# A nanobody against a cyanovirin-N domain protein

The target was a cyanovirin-N domain-containing protein from *Serendipita vermifera* MAFF 305830.

Target sequence: MSFQLTSSDINLRGPILMARAKDTEGNWQDASLDLDTIFGNVNGELVFGEQGFSETADEYSVNVDDDGSVWLSATLKTDDDELNTSKICIDEYIMNDNGELKPVSTN

Starting nanobody, numbered sequentially along the chain: QVQLAESGGGLVQPGGSLRLSCSASGGISLDGYVGWYRQAPGKQRELVASILNNEGERTNYADSVKGRFTISRDNVEKRVYLEMNNLKPEDTAVYYCNALHDYEFYWGQGTQVTVSS

This is the structural model for those sequences.
Amino acid sequence: MSFQLTSSDINLRGPILMARAKDTEGNWQDASLDLDTIFGNVNGELVFGEQGFSETADEYSVNVDDDGSVWLSATLKTDDDELNTSKICIDEYIMNDNGELKPVSTN
Amino acid sequence: QVQLAESGGGLVQPGGSLRLSCSASGGISLDGYVGWYRQAPGKQRELVASILNNEGERTNYADSVKGRFTISRDNVEKRVYLEMNNLKPEDTAVYYCNALHDYEFYWGQGTQVTVSS
């Protein structure tokens, strides 16, 4: 199920994405996914498939844009110890699996 | 356990082409997220191209390879490919396949691509 269309109250607790997610019976469940397990910092850019982005982040947040898409934004340390702000649309990578938040997978 | 294998690397002259291939053990289809990453000596591993199926097939490319590299999936052969054209010396790296299966990421051992005259 599409994460953005079936979830509400989207926020972060540290690097952990928190939401209310609708299950297949229409019931709302408390759901979470640790974004440090799926995103990393590569020279100041958020990269799906790496890990631990928050370890070198000055600050980070999740926001819903005007079109309803959900974005992770992080100010990340580069290899040169400078800061770069990177954004990634997490709708592409996170799914609602019957009231649970999981990275997009075939199973 | 899922094990990924990359193939198709080698030595090629600037301007040349290579096609990398990724497959999984046990005949497992790579029909979820698959990314090609590369790591040059002394540098961090970087994303080169990715393909995923989220309400339709979607691909993404690093700016440095747009227009030169193409990621694709063959469901019959159960393989994901990276077609690399107009190769440059800066493309020299070990290329890794990374796939999401059963909500876990799996990495291959990598295949060396060397672009040198």
């Amino acid at each position: 199920m599409s994460f953005q269309l079936t979830s509400s109250d989207i926020n972060l607790r540290g690097p952990i994405l928190m939401a209310r997610a609708k299950d297949t019976e229409g019931n709302w469940q408390d759901a979470s996914l640790d974004l440090d397990t799926i995103f990393g910092n590569v020279n100041g850019e958020l990269v799906f498939g790496e890990q631990g982005f928050s370890e070198t982040a000055d600050e980070y947040s999740v926001n819903v844009d005007d079109d309803g898409s959900v974005w992770l934004s992080a100010t990340l340390k580069t290899d040169d110890d400078e800061l770069n702000t990177s954004k990634i649309c997490i709708d592409e990578y996170i799914m609602n699996d019957n009231g649970e938040l999981k990275p997009v997978s075939t199973n | 356990q899922v094990q990924l294998a990359e193939s198709g690397g080698g030595l090629v002259q600037p301007g040349g082409s290579l096609r990398l291939s990724c497959s999984a053990s046990g005949g497992i289809s790579l029909d979820g997220y698959v990314g090609w990453y590369r790591q040059a000596p002394g540098k961090q591993r970087e994303l080169v191209a990715s393909i995923l199926n989220n309400e339709g097939e979607r691909t993404n490319y690093a700016d440095s390879v747009k227009g030169r590299f193409t990621i694709s999936r063959d469901n019959v052969e159960k393989r994901v490919y990276l077609e690399m054209n107009n190769l440059k010396p800066e493309d020299t790296a070990v290329y890794y396949c990374n796939a999401l299966h059963d909500y876990e990421f799996y990495w291959g051992q990598g295949t060396q691509v060397t672009v040198s005259s």

All structures and binding effects were predicted by computation, not measured.

## The CDR loops

The first mutant swapped Y to F at position 33 in the binder's CDR1 and E to S at position 55 in CDR2. Y33 had rested against target F48, while E55 only grazed target S2. This variant was predicted to bind far less tightly than the starting design, and no reliable complex emerged to show which swap was responsible. Like every mutant that fell short, it was dropped.

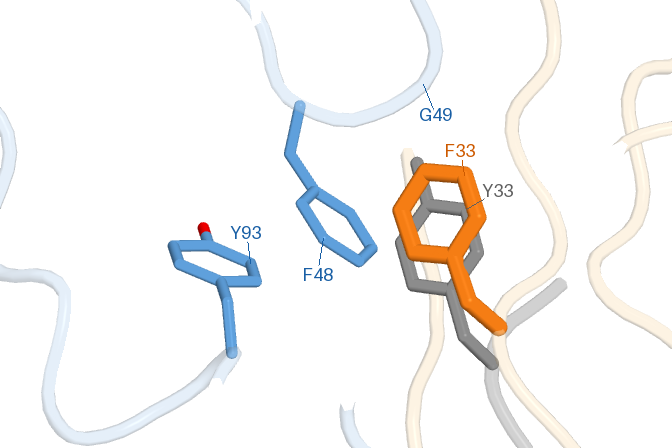
Y to F at position 33 near target F48, G49 and Y93, with the old side chain gray, the new one orange and target residues blue. The close-ups each come from a single predicted structure, whose polar contacts are dashed; the text counts only contacts that most of the models share.

The next mutant swapped N to F at position 53 in CDR2 and H to Y at position 101 in CDR3. N53 had brushed target V104, and H101 had brushed the target's C-terminal tail, S105 to N107. The calculation suggested better binding, and both swaps were carried forward. F53 remained peripheral, but Y101 settled against target T106 and N107. The backbones of binder G32 and L100 gained hydrogen bonds to target T106 and S105 respectively, and binder R58 met target E92. The larger ring at 101 may have steadied the tail, although neither swap was tested alone.

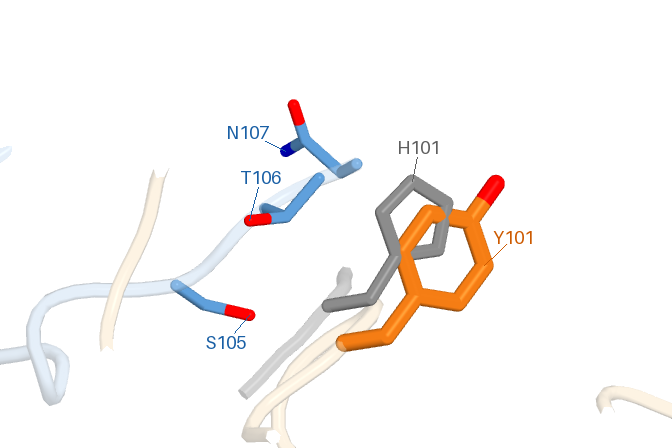
H to Y at position 101 beside target S105, T106 and N107.

Then came E to G at position 55 with Y to H at position 101. E55 by now lay against target S2 and hydrogen-bonded to its backbone, while Y101 covered target T106 and N107. Per the model, the pair probably impaired recognition. Neither new residue kept a steady contact, and binder D102 lost a backbone hydrogen bond with target T106, though binder D31 gained contact there. Both smaller side chains may have lacked the necessary reach.

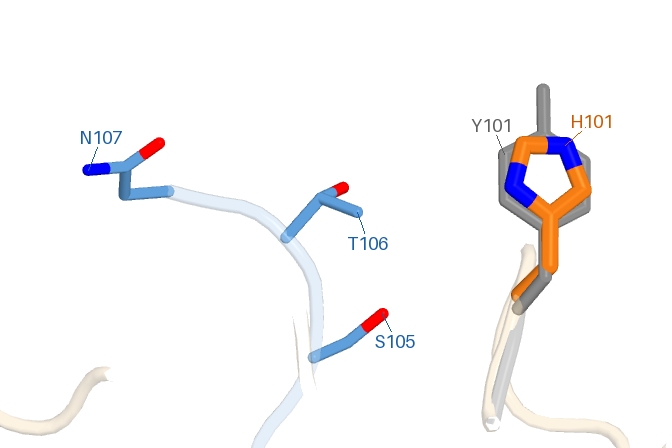
Y to H at position 101 beside target S105, T106 and N107.

R to V at position 58 in CDR2 was paired with Y to H at position 103 in CDR3. R58 had leaned on target E92. Y103 had lain across target K102, P103 and S105, with its backbone hydrogen-bonded to S105. The variant was expected to bind much less tightly than the best design so far. Its placement was uncertain, but losing either a positive charge near a glutamate or a broad ring against a proline could have been costly.

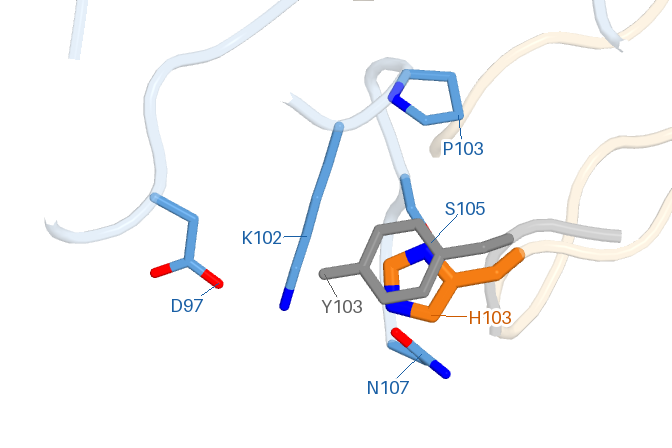
Y to H at position 103 among target D97, K102, P103, S105 and N107.

## CDR1 and the base of CDR3

A single swap, G to V at position 32, altered a CDR1 residue whose backbone hydrogen-bonded to target T106. The calculation pointed to much poorer binding, with no dependable arrangement of the two proteins. Glycine permits close approaches and unusual backbone angles, and a branched side chain may have prevented either.

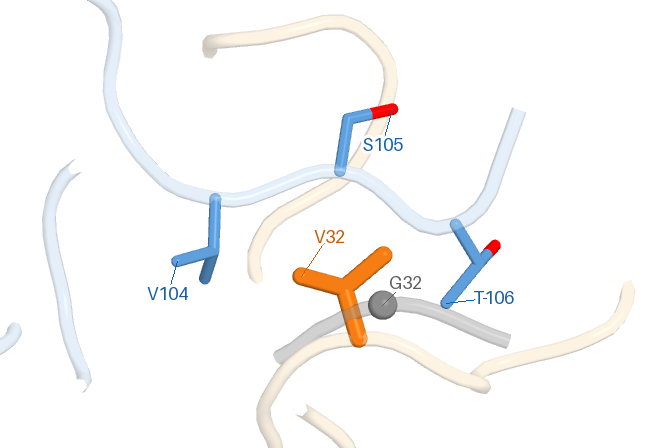
G to V at position 32 beside target V104, S105 and T106.

The following mutant combined D to N at position 31 in CDR1 with R to A at position 58. D31 had hydrogen-bonded to target T106, and R58 had touched target E92. In the model, recognition was probably severely impaired, and the complex was unresolved. Asparagine can still form hydrogen bonds, whereas alanine keeps neither the reach nor the charge of arginine, but the two effects could not be separated.

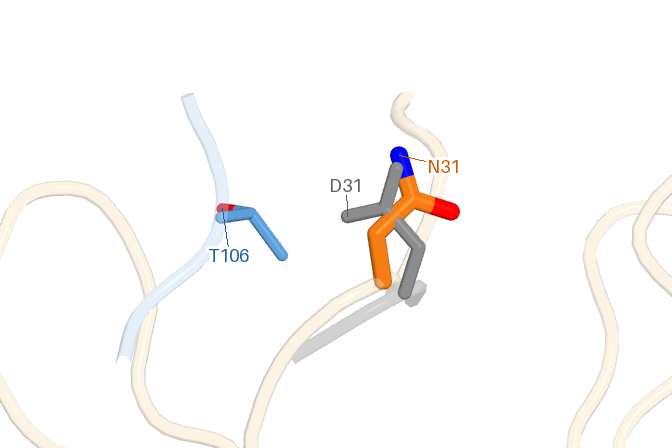
D to N at position 31 beside target T106.

N to L at position 98 changed the base of CDR3, where N98 hydrogen-bonded to the backbone of target G49. This variant was predicted to bind far more weakly and could not be placed reliably. Leucine is similar in size but has no polar group, so it probably left that backbone without a partner.

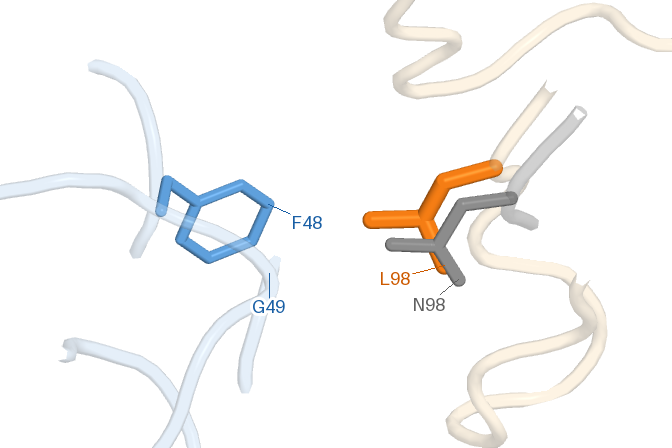
N to L at position 98 beside target F48 and G49.

Next, G to S at position 32 accompanied F to Y at position 105 in CDR3. The G32 backbone had bonded to target T106, and F105 had nestled against target I38, F48 and G49. The calculation suggested a large loss of binding and gave no trustworthy structure. Each swap added a hydroxyl-bearing bulge, which might have crowded CDR1 or been poorly suited to the greasy patch around target F48.

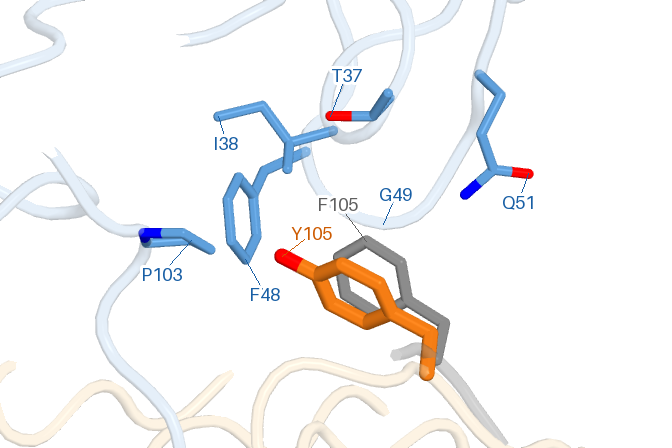
F to Y at position 105, laid onto the earlier design's pose, near target I38, F48, G49 and P103.

S to Y at position 29 replaced a CDR1 residue that only skimmed target T106. Per the model, this probably enhanced recognition greatly, and the mutant became the best design so far. Y29 itself still made little contact. However, binder L30 now rested on target T106, binder L52 reached target V104, and binder Y33 formed a backbone-to-backbone hydrogen bond with V104, while binder Y101 lost touch with target N107. The benefit therefore seemed indirect, perhaps arising from a CDR1 shape that better matched the tail.

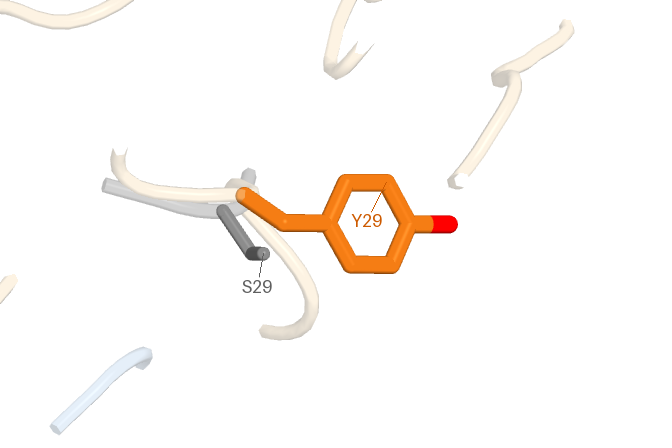
S to Y at position 29, with no target residue close enough to be drawn.

## CDR2 and the contacts along the target's tail

With Y29 in place, F to L at position 53 was combined with E to L at position 55. F53 had grazed target V104, and E55 had lain against target S2. The variant was predicted to bind far less tightly, with no settled position on the target. Those modest contacts did not explain so large a loss.

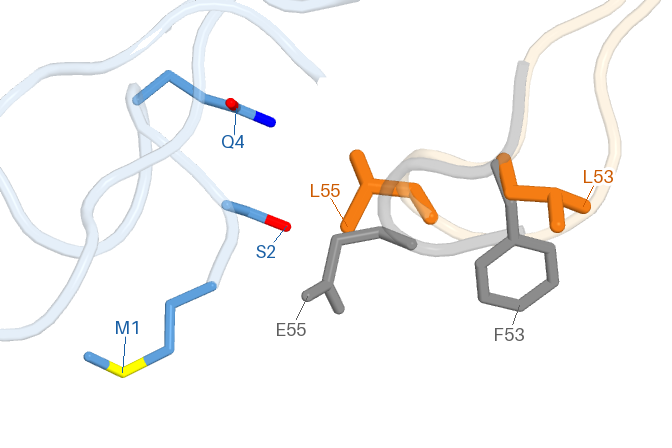
E to L at position 55 and F to L at position 53, with target M1, S2 and Q4.

Y to Q at position 103 removed a ring that spanned target K102, P103, S105 and N107, at a position whose backbone bonded to S105. The calculation indicated much poorer binding. Of these partners, Q103 kept only K102. Binder D31 and G32 also lost their backbone hydrogen bonds to target T106, and binder Y33 left target Y93, although binder Q44 gained contact with target D79. The broad tyrosine ring had probably held the tail where CDR1 could grip it.

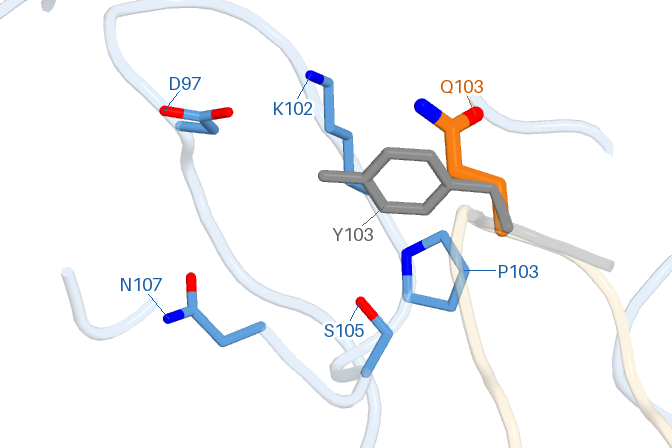
Y to Q at position 103 among target D97, K102, P103, S105 and N107.

Another mutant swapped L to H at position 52 in CDR2 and Y to H at position 101. L52 had sat against target Y93 and V104, and Y101 against target T106. According to the model, recognition probably suffered badly, and no credible complex formed. A polar imidazole may have suited the hydrophobic neighbors of position 52 poorly, but H101 had also featured in an earlier weaker mutant.

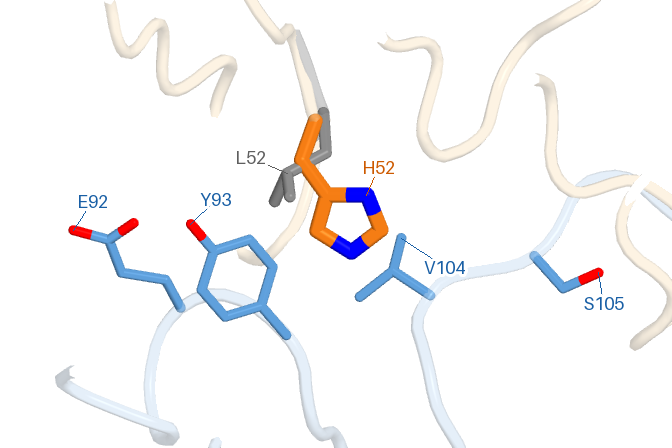
L to H at position 52, laid onto the earlier design's pose, near target E92, Y93, V104 and S105.

L to S at position 30 shortened a CDR1 side chain that leaned on target T106. This variant was expected to bind much more weakly, and its orientation was undetermined. Serine probably lacked the nonpolar bulk to cover the threonine or support the loop.

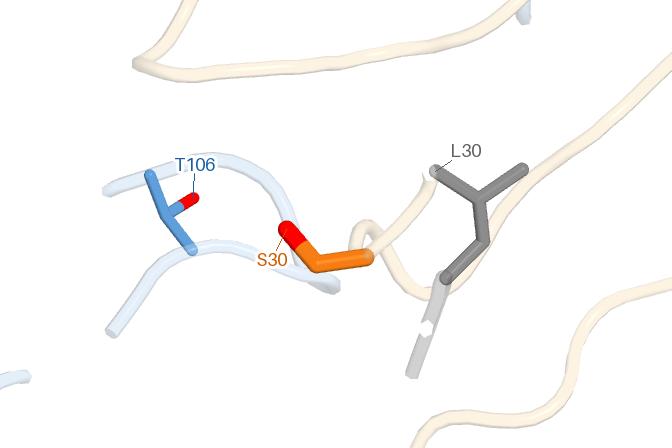
L to S at position 30 beside target T106.

E to Y at position 55 then came with F to S at position 105. E55 had touched target S2, and F105 had covered target I38, F48 and G49. The calculation suggested far poorer binding, without a reliable structure. Serine would have left that hydrophobic patch largely bare, though the bulky Y55 could also have contributed.

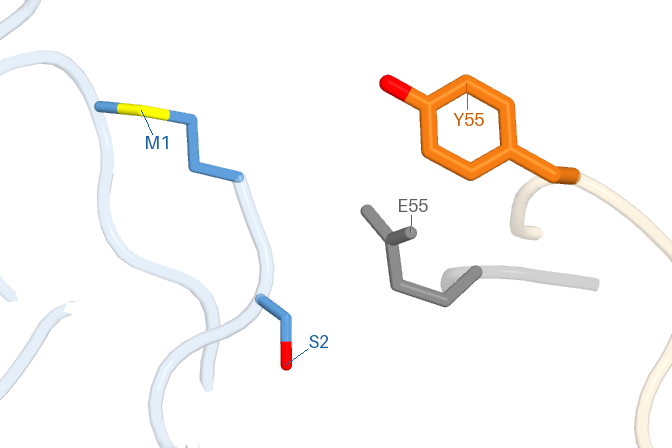
E to Y at position 55, laid onto the earlier design's pose, beside target M1 and S2.

## Around target T106, G49 and E92

Within CDR1, Y to F at position 29 was paired with G to L at position 32. Y29 had skimmed target T106, to which the G32 backbone was bonded. Per the model, recognition was probably much impaired, and the binding geometry was unclear. Valine at 32 had been enough for a similar result, so crowding there was plausible, and the value of the Y29 hydroxyl remained unknown.

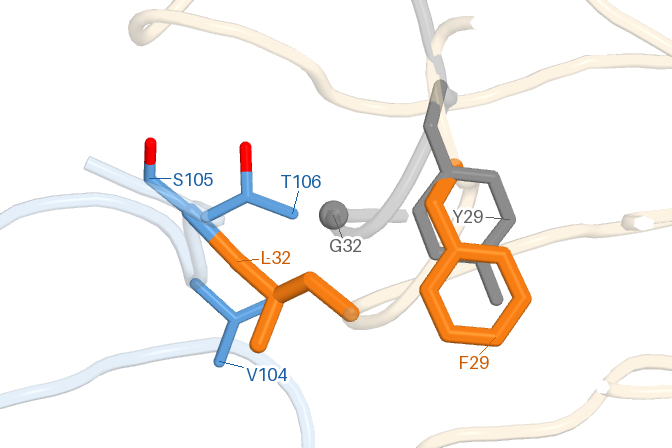
G to L at position 32 and Y to F at position 29, with target V104, S105 and T106.

Within CDR3, N to G at position 98 joined F to L at position 105. N98 had bonded to the backbone of target G49, and F105 had contacted target I38, F48 and G49. The variant was predicted to bind far less tightly and found no convincing placement. Glycine, like leucine before it, offered no side-chain hydrogen bond at 98, which may have sufficed to explain the loss.

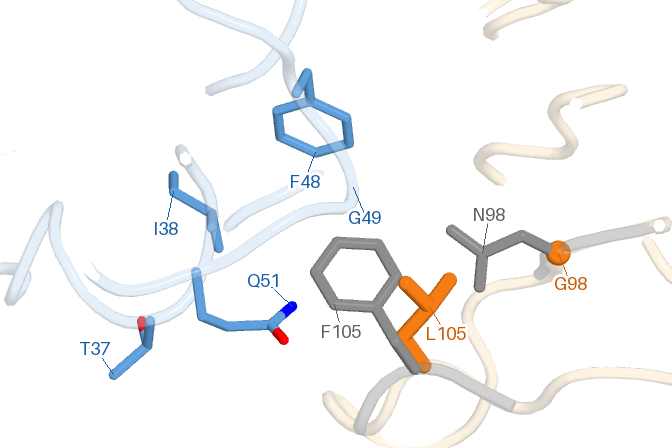
F to L at position 105 and N to G at position 98, laid onto the earlier design's pose, near target I38, F48 and G49.

F to L at position 105 was also tried with G to P at position 32, again altering the contacts with target I38, F48, G49 and T106. The calculation pointed to much poorer binding and left the complex uncertain. Proline restricts the backbone and lacks its amide hydrogen, so it could have disrupted CDR1 whatever leucine did at 105.

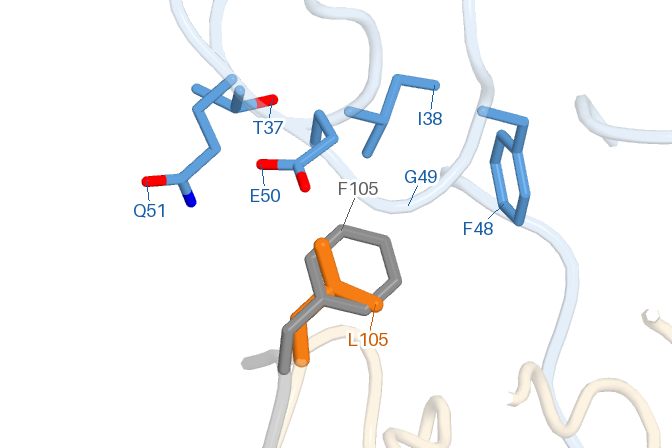
F to L at position 105 near target I38, F48, G49 and E50.

R to Q at position 58 changed only the residue lying against target E92. In the model, this probably weakened recognition severely, with no dependable structure. Glutamine, like valine and alanine before it, is shorter than arginine and uncharged, suggesting that reach, positive charge or both mattered.

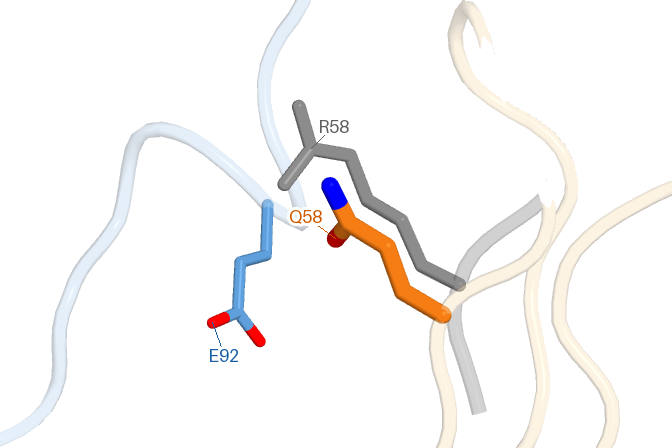
R to Q at position 58 beside target E92.

## What this target wants

The best design carried S to Y at position 29, N to F at position 53 and H to Y at position 101. It was predicted to bind far better than the start, with a confidently modelled interface.

Final sequence: QVQLAESGGGLVQPGGSLRLSCSASGGIYLDGYVGWYRQAPGKQRELVASILFNEGERTNYADSVKGRFTISRDNVEKRVYLEMNNLKPEDTAVYYCNALYDYEFYWGQGTQVTVSS

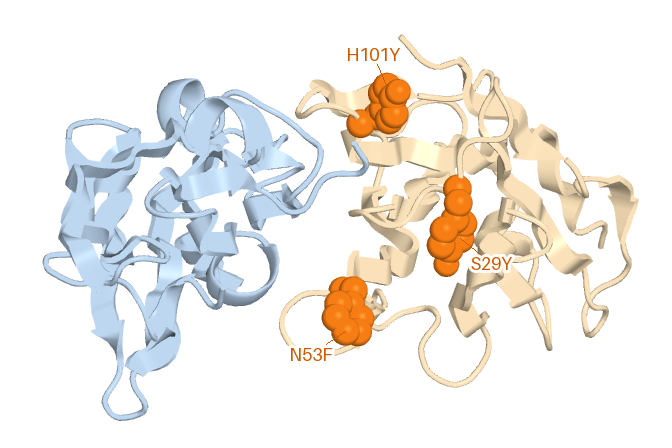
The whole final complex, with the target pale blue, the binder pale orange and the side chains that differ from the start shown as orange spheres.

The predictions favored a close grip on the target's tail, K102 to N107. Binder positions 31 to 33, 100, 102 and 103 supplied backbone hydrogen bonds there. Single swaps supported a bulky nonpolar L30, a side-chain-free G32, a broad aromatic Y103 and, indirectly, Y29. Y101 and F53 were favored only as a pair.

Around target I38, F48 and G49, the predictions favored a hydrogen-bonding N98 beside the aromatic Y33 and F105, although neither ring was changed alone. Near target E92 and Y93, they favored a long, positive R58 and, less certainly, a hydrophobic L52. Binder Y37, Q44, N54 and N60 added hydrogen bonds, while binder R45 formed a salt bridge with target E50 and binder W107 rested against it. None of these was varied.

The changes to avoid, by these predictions, were adding a side chain at 32, shrinking 30 or 103, removing the polar group at 98, and replacing the arginine at 58 with a shorter, neutral residue.